# Nanobody substitutions at a hydrophobic strand of FdhD

A β-strand flanked by helices poses a double problem for a binder: its exposed backbone needs hydrogen-bond partners, while the nonpolar side chains around it need to be covered without crowding. Such a site on the formate dehydrogenase accessory sulfurtransferase FdhD from Vibrionaceae was the target of a nanobody (VHH). All structures and binding effects described here were computed, and none was measured.

Target sequence, possibly a single domain: TFKLIGFINQHQLSGGAVLVTSRASFEMVQKVASAGVEILFAISSATKMAVDLAERLNVTLVGHCRHGRADAYSHSERIVGML

Starting nanobody: QVQLVESGGGLVQAGDSLRLSCAASGRTSSNYFMGWFRQALGKEREFVAVIHWTEPIIYYTDSVKGRFTISRDNAKNTVYLQMNSLKPEDTAVYYCARSSAFYFGRRAAEKFVDYWGQGTQVTVSS

A model of the two together, with the target as the first chain:
Amino acid sequence: TFKLIGFINQHQLSGGAVLVTSRASFEMVQKVASAGVEILFAISSATKMAVDLAERLNVTLVGHCRHGRADAYSHSERIVGML
Amino acid sequence: QVQLVESGGGLVQAGDSLRLSCAASGRTSSNYFMGWFRQALGKEREFVAVIHWTEPIIYYTDSVKGRFTISRDNAKNTVYLQMNSLKPEDTAVYYCARSSAFYFGRRAAEKFVDYWGQGTQVTVSS
Repeated sequence: TFKLIGFINQHQLSGGAVLVTSRASFEMVQKVASAGVEILFAISSATKMAVDLAERLNVTLVGHCRHGRADAYSHSERIVGML
Repeated sequence: QVQLVESGGGLVQAGDSLRLSCAASGRTSSNYFMGWFRQALGKEREFVAVIHWTEPIIYYTDSVKGRFTISRDNAKNTVYLQMNSLKPEDTAVYYCARSSAFYFGRRAAEKFVDYWGQGTQVTVSS
């Protein structure tokens, strides 16, 4: 079972991570990447445009982060062992 | 527009408890984080605690775990910070914050905060 906060507490992320309350959007991926952030978690889903951009910008994008669930959409190597 | 008004700060002695409140006005949505940052004299503002408005997501900075408890009352649009076993190093201006995104990392990520309160002073004497 995935526990988002437990993951964040246990891992030292060089660029950090962002958690958004809604769907991960293209704009949020842009903001995350421009801030040098490595991982974007969304409680809900992600748009196709957000996934495509995250792949291009080397951002790990993870959706459906609630109720012990997490779906990796891009660069899942950063979250190996979470699921 | 959202306005955040903190209250409950004051002067207390080490070991005492204090409860902060942050009332939000200007409703925009129910899908957000609320939380607390603090800034001690001469230091950068740092993250303290955060709670999601509807999901059971709560996170604390290491130095306050086990001593501070964040909670919310959705009907009153209010978030609380119960601070127990206070220490002189907890002395700071405490700021309420609201955001749709929350940054976790080695530095405080104030750039993801959408709205700030004006702050309330907490002073813990030894």

Numbering is sequential along each chain and follows no antibody scheme. In the starting model, the binder's CDR3 made backbone hydrogen bonds to target Ala17, Leu19 and Thr21, on the strand and just beyond it. On one side, binder Phe104 met target Ile5, Ile8 and Leu19. On the other, binder Phe112 met target Val18, Lys31 and Ala35. CDR1 and CDR2 gathered around target Thr21, and binder Glu55 formed a salt bridge with target Arg66.

Each trial altered the incumbent, the best design up to that point, and was compared with it.

## Trial 1: Ala101Ile

Ala101Ile in CDR3 reduced predicted binding. Alanine had touched only target Met28, whereas isoleucine also reached Val18 and Val20. However, binder Asn31 and Ser100 each lost a hydrogen bond to the backbone of target Thr21. Accommodating the β-branched side chain may have cost more in backbone pairing than it returned in packing, and the substitution was dropped.

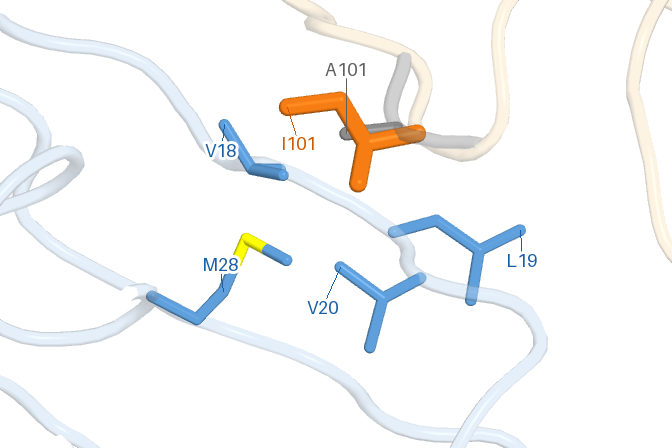
Ala101Ile beside target Val18, Leu19, Val20 and Met28, with the old side chain gray, the new one orange and target residues blue. In every panel, a dashed line is a polar contact in that particular model; the text goes by what most predictions agree on, which may be fewer bonds.

## Trial 2: Phe33Tyr

Predicted binding was also reduced by Phe33Tyr in CDR1. Phenylalanine had rested against target Leu19 and Thr21, but the tyrosine variant could not be placed reliably. The added hydroxyl may have lacked room or a polar partner, although the uncertain model could not establish this. Phe33 stayed.

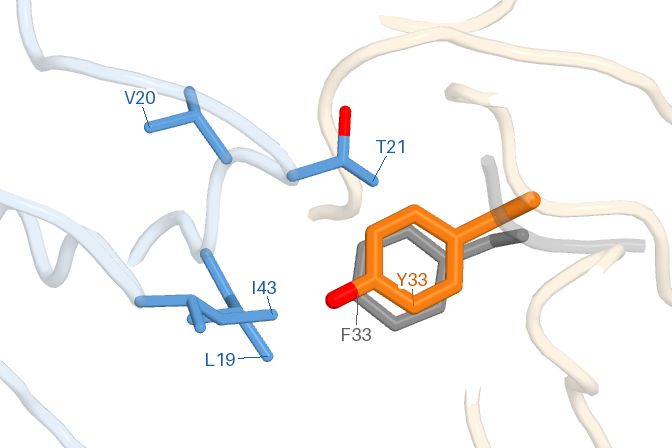
Phe33Tyr with target Leu19, Val20, Thr21 and Ile43.

## Trial 3: Tyr103Val

Tyr103Val in CDR3 left predicted binding essentially unchanged. Tyrosine had spanned target Gly16, Val18 and Val37, and valine retained only Val18. Meanwhile, binder Ala101 gained contact with target Val20, and binder Phe112 with target Val32, perhaps compensating for the missing ring. The starting design remained the incumbent.

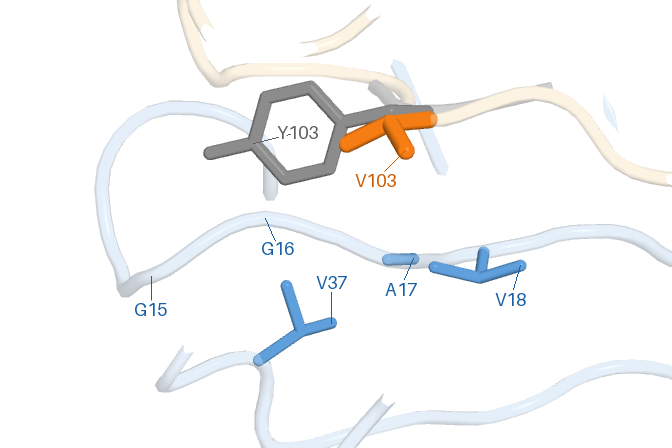
Tyr103Val with target Gly15, Gly16, Ala17, Val18 and Val37.

## Trial 4: His52Leu and Phe112Leu

Together, His52Leu in CDR2 and Phe112Leu in CDR3 reduced predicted binding. Leu52 kept histidine's contact with target Ile43 but lost Thr21. Leu112 only grazed target Val18, where phenylalanine had covered Val18, Lys31 and Ala35.

Binder Ala101 traded target Met28 for Val20, binder Tyr103 gained target Ala17, and binder Asn31 lost its hydrogen bond to the target Thr21 backbone. Both substituted positions had given up contacts, so neither could be singled out. The pair was discarded.

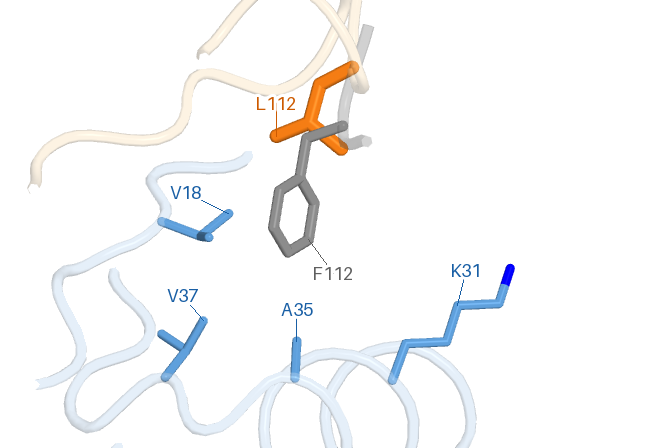
Phe112Leu with target Val18, Lys31, Ala35 and Val37.

## Trial 5: Phe102His

With Phe102His in CDR3, predicted binding improved. Both residues paired with target Leu19 through the backbone, and neither showed side-chain packing with the target. The only new contact was between binder Phe112 and target Val32. A smaller, more polar ring may have suited a position with little to bury, but the contacts did not clearly explain the gain. This variant became the incumbent.

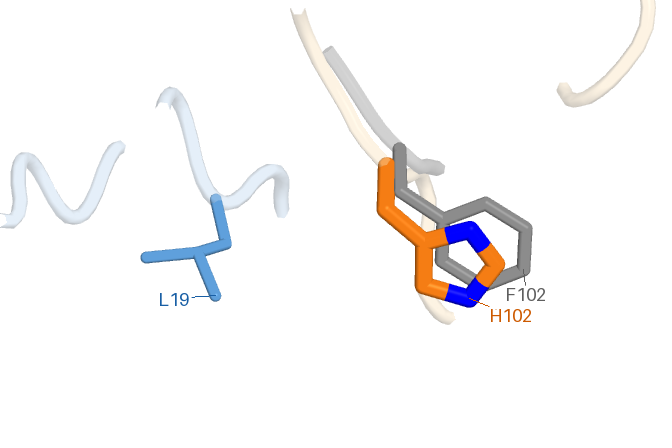
Phe102His beside target Leu19.

## Trial 6: Phe33Leu

Phe33Leu sharply reduced predicted binding. The new CDR1 side chain still touched target Thr21 but no longer reached Leu19. Hydrophobicity alone therefore seemed insufficient, and the length and flat face of phenylalanine were probably needed to span both residues. The incumbent was kept.

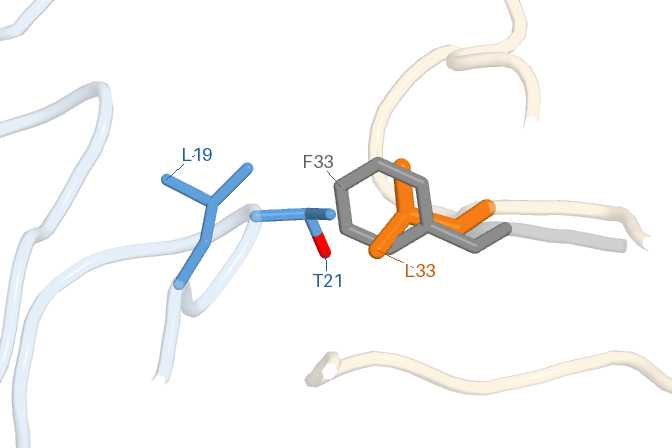
Phe33Leu with target Leu19 and Thr21.

## Trial 7: His102Phe and Lys111Gly

Combining His102Phe with Lys111Gly, both in CDR3, reduced predicted binding. Their backbone hydrogen bonds, to target Leu19 and Lys31 respectively, survived, and binder Phe104 gained contact with target Leu19, so the contacts offered no explanation. The result agreed with the earlier preference for His102, but glycine could also have loosened the loop. Neither substitution was retained.

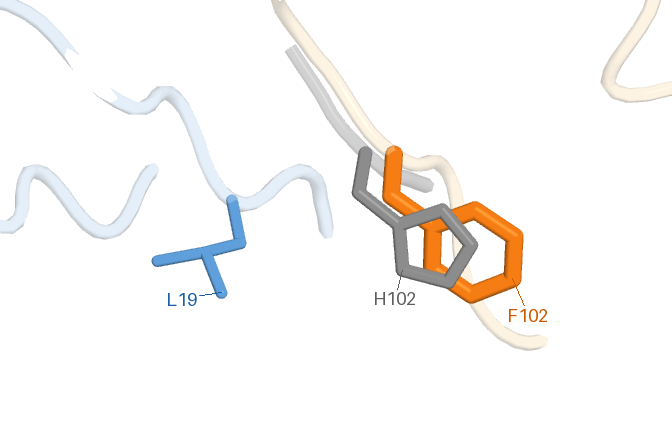
His102Phe beside target Leu19.

## Trial 8: Phe112His

Predicted binding was greatly reduced by Phe112His. In the incumbent, this CDR3 phenylalanine lay against target Val18, Met28, Lys31, Val32, Ala35 and Val37, a largely nonpolar patch between strand and helix. The variant had no dependable binding geometry. Histidine is smaller and its ring nitrogens are costly to bury without partners, which plausibly made it a poor match. Phe112 stayed.

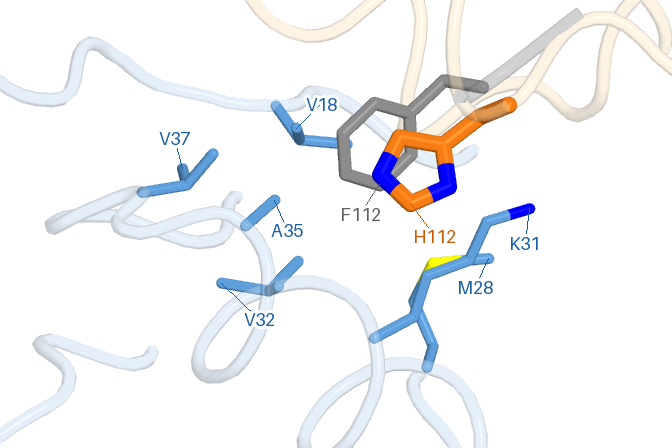
Phe112His, with the variant laid onto the earlier design's pose, among target Val18, Met28, Lys31, Val32, Ala35 and Val37.

## Trial 9: Phe104Val

Phe104Val in CDR3 improved predicted binding. In the incumbent, the phenylalanine ring touched only target Ile5, having lost its other starting contacts. Valine met both Ile5 and Ile8 and preserved the backbone hydrogen bond with target Ala17. Its compact shape may have fitted better against the helix, and its preference for extended backbone geometry may have supported strand pairing. Val104 joined His102 in the incumbent.

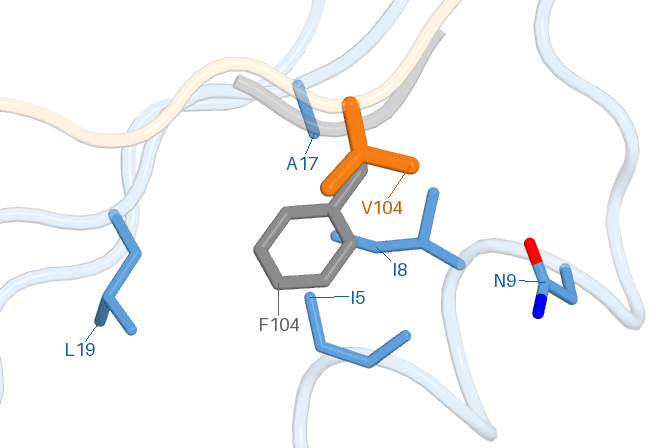
Phe104Val with target Ile5, Ile8, Asn9, Ala17 and Leu19.

## Trial 10: Glu55Ile

After Glu55Ile in CDR2, predicted binding was strongly reduced. Glutamate had touched target Thr21 and formed the salt bridge with Arg66. Isoleucine did neither, instead contacting target Cys65 as the nanobody adopted a different pose. The charge pair had probably helped to orient the binder, and Glu55 was kept.

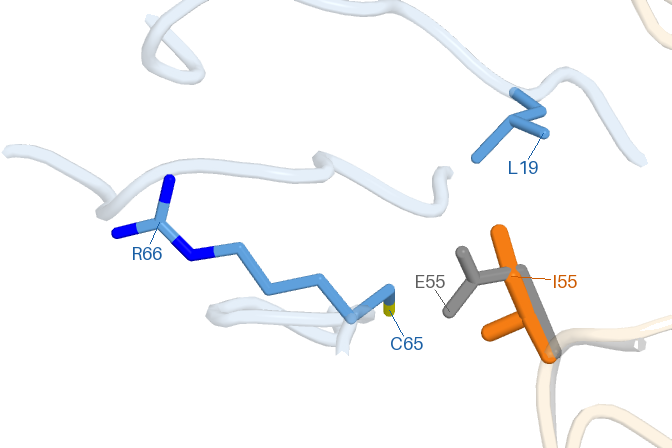
Glu55Ile, with the old binder laid onto the new pose, near target Leu19, Cys65 and Arg66.

## Trial 11: Phe112Leu

On its own, Phe112Leu greatly reduced predicted binding. Phenylalanine had covered target Val18, Lys31, Val32, Ala35 and Val37, whereas the leucine variant's placement was uncertain. This isolated a substitution from trial 4, although in a later incumbent. Since both a polar ring and an aliphatic chain had fared poorly, the patch appeared to need a broad, nonpolar aromatic face. The incumbent stood.

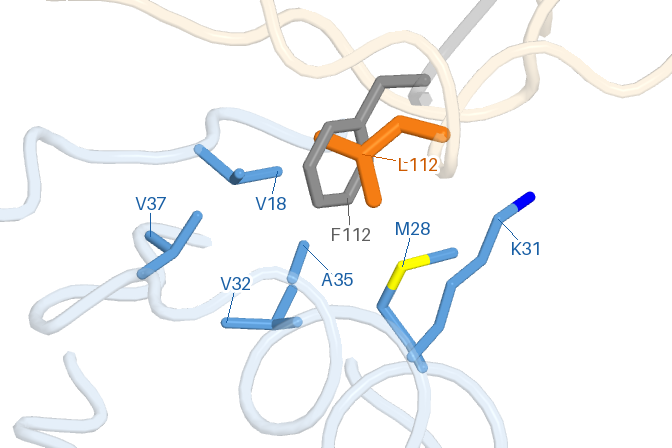
Phe112Leu with target Val18, Met28, Lys31, Val32, Ala35 and Val37.

## Trial 12: Ser100Val and Ala101Tyr

The adjacent CDR3 substitutions Ser100Val and Ala101Tyr improved predicted binding. Position 100 remained marginal, with serine brushing target Val20 and Met28, and valine brushing Leu19 and Val20. Tyr101 extended alanine's contact with target Met28 to include Val18, Val20 and Lys31.

Isoleucine had reached much of this surface without benefit, so coverage alone was not enough. A flat ring that also reached Lys31 may have fitted better, but the contribution of Val100 was not separated. Both substitutions entered the incumbent.

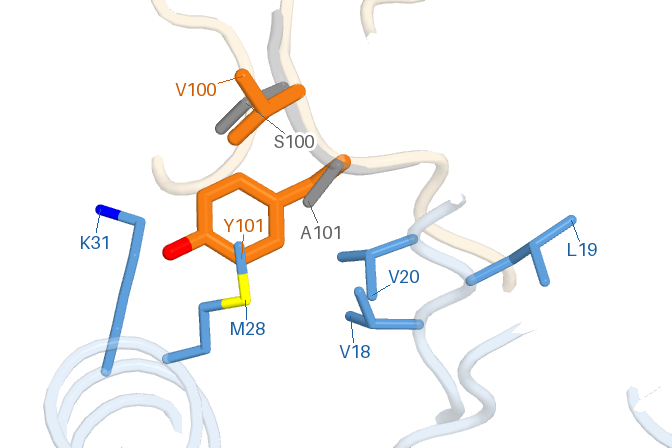
Ala101Tyr and Ser100Val with target Val18, Leu19, Val20, Met28 and Lys31.

## Trial 13: Phe33Thr

Phe33Thr left predicted binding much reduced. Threonine made no persistent target contact, giving up phenylalanine's hold on Leu19 and Thr21. Binder Asn31 and Tyr103 also lost hydrogen bonds to target Thr21 and Gly15, respectively. New CDR2 contacts, from Ile57 to target Phe2 and Ile5 and from Tyr59 to target Asn9, did not compensate. The small polar side chain probably left a gap, and Phe33 was again retained.

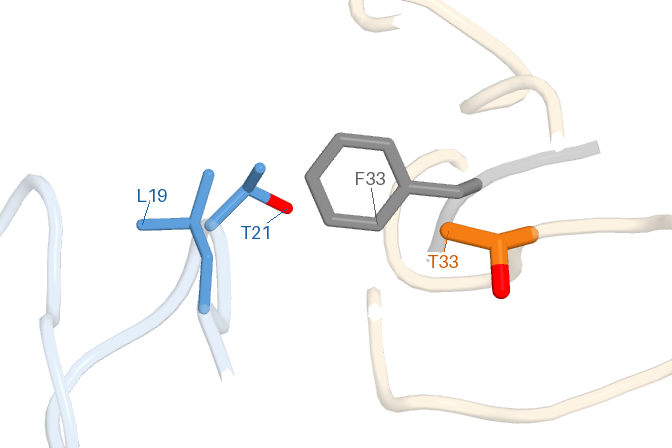
Phe33Thr with target Leu19 and Thr21.

## Trial 14: Tyr101Ala and Arg107Pro

Tyr101Ala with Arg107Pro, both in CDR3, sharply reduced predicted binding. Alanine kept target Met28 but lost Val18, Val20 and Lys31, while proline lost arginine's faint contact with target Ser14. The pose shifted, and binder Phe112 lost target Val37, although binder Ile57 gained target Ile43 and binder Val100 paired with the target Thr21 backbone. Removal of the ring, proline's constraint on the loop, or both could have been responsible. The pair was dropped.

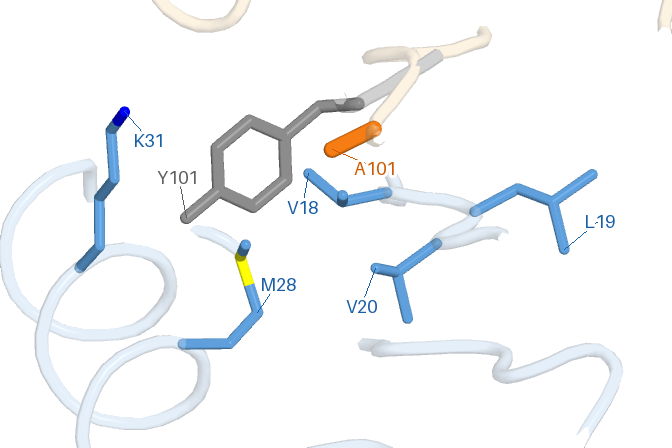
Tyr101Ala with target Val18, Leu19, Val20, Met28 and Lys31.

## Trial 15: Lys111Leu

Predicted binding was reduced with Lys111Leu in CDR3. The backbone hydrogen bond to target Lys31 persisted, but the contact with target Ala35 disappeared. Lysine's long, flexible chain may have lain along the helix in a way that neither leucine nor the earlier glycine could. Lys111 stayed.

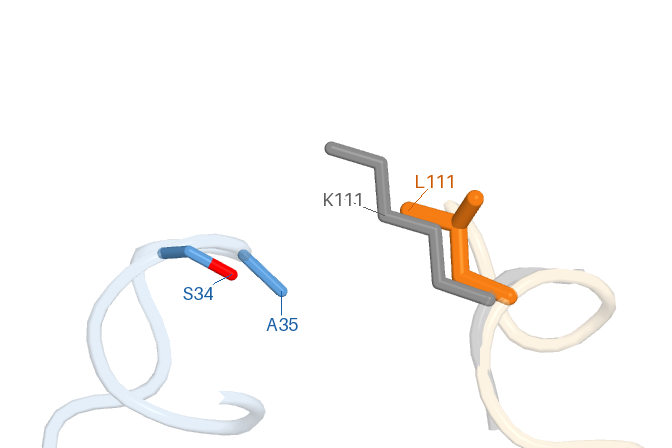
Lys111Leu beside target Ser34 and Ala35.

## Trial 16: Tyr103Glu

Tyr103Glu reduced predicted binding by a wide margin. This CDR3 tyrosine had hydrogen-bonded to the backbone of target Gly15 and rested against Val18 and Val37. The glutamate variant could not be positioned with confidence. Because valine had been tolerated in the starting design, the likelier problem was a charge against nonpolar residues, more than loss of the ring. The incumbent was kept.

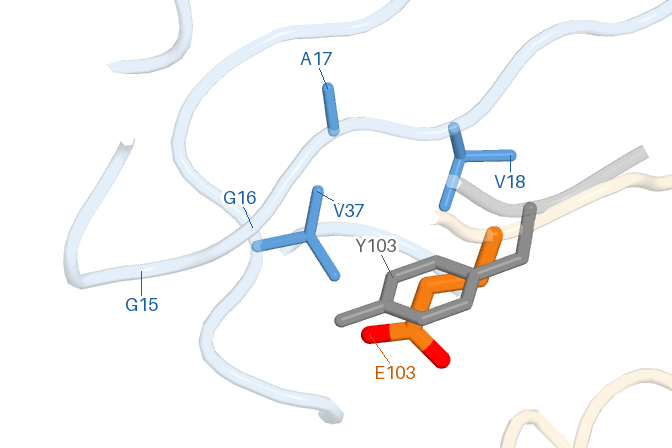
Tyr103Glu with target Gly15, Gly16, Ala17, Val18 and Val37.

## Trial 17: Ile58Phe and Tyr101Ser

Ile58Phe in CDR2 and Tyr101Ser in CDR3 together reduced predicted binding. Neither residue at position 58 made lasting target contact. Serine only skimmed target Val18, Leu19, Val20 and Met28, and lost tyrosine's contact with Lys31, while binder Tyr59 gained target Leu19. Weaker packing at position 101 was the more evident explanation, but an indirect effect of Phe58 could not be excluded. Neither substitution was retained.

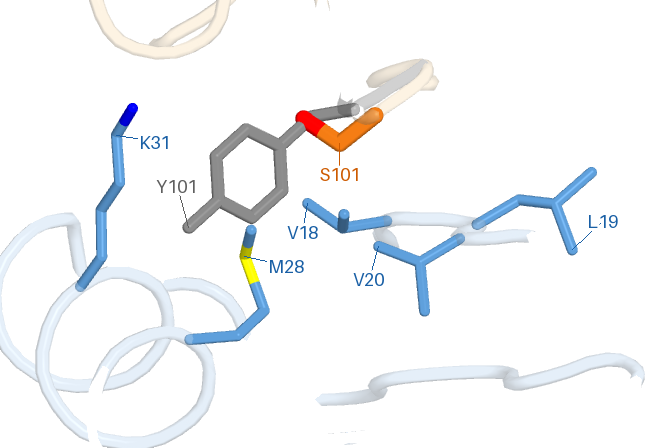
Tyr101Ser with target Val18, Leu19, Val20, Met28 and Lys31.

## The final design

The best design came from trial 12 and carried Ser100Val, Ala101Tyr, Phe102His and Phe104Val, all in CDR3. Its predicted binding was greatly improved over the start, and its interface was modelled with confidence.

Final sequence: QVQLVESGGGLVQAGDSLRLSCAASGRTSSNYFMGWFRQALGKEREFVAVIHWTEPIIYYTDSVKGRFTISRDNAKNTVYLQMNSLKPEDTAVYYCARSVYHYVGRRAAEKFVDYWGQGTQVTVSS

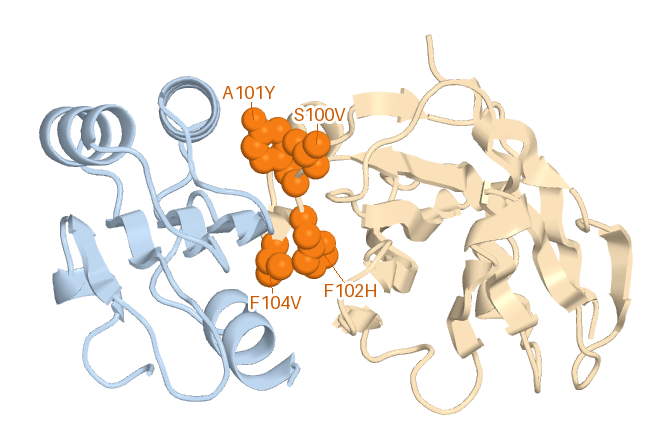
The whole final complex, with the target pale blue, the binder pale orange and side chains that differ from the start shown as orange spheres.

## What this target wants from a binder

The predictions favored a CDR3 that paired its backbone with the target strand, through His102 to target Leu19 and Val104 to target Ala17. Histidine was preferred over phenylalanine at 102, and compact valine over phenylalanine at 104, beside target Ile5 and Ile8.

Aromatic side chains carried much of the modelled packing. Binder Phe33 spanned target Leu19 and Thr21, and binder Phe112 covered the patch around target Val18, Val32, Ala35 and Val37. No tested replacement matched either. Binder Tyr101, introduced with Val100, was favored over target Val18, Val20, Met28 and Lys31, while position 103 accepted tyrosine or valine. The predictions also favored keeping binder Glu55 opposite target Arg66 and binder Lys111 along target Ala35, in an interface where binder Asn31 and His52 hydrogen-bonded to target Thr21.

They argued against smaller or more polar residues at binder positions 33 and 112, a negative charge at 103, removal of the salt bridge, and added hydrophobic contact that came at the expense of backbone hydrogen bonds.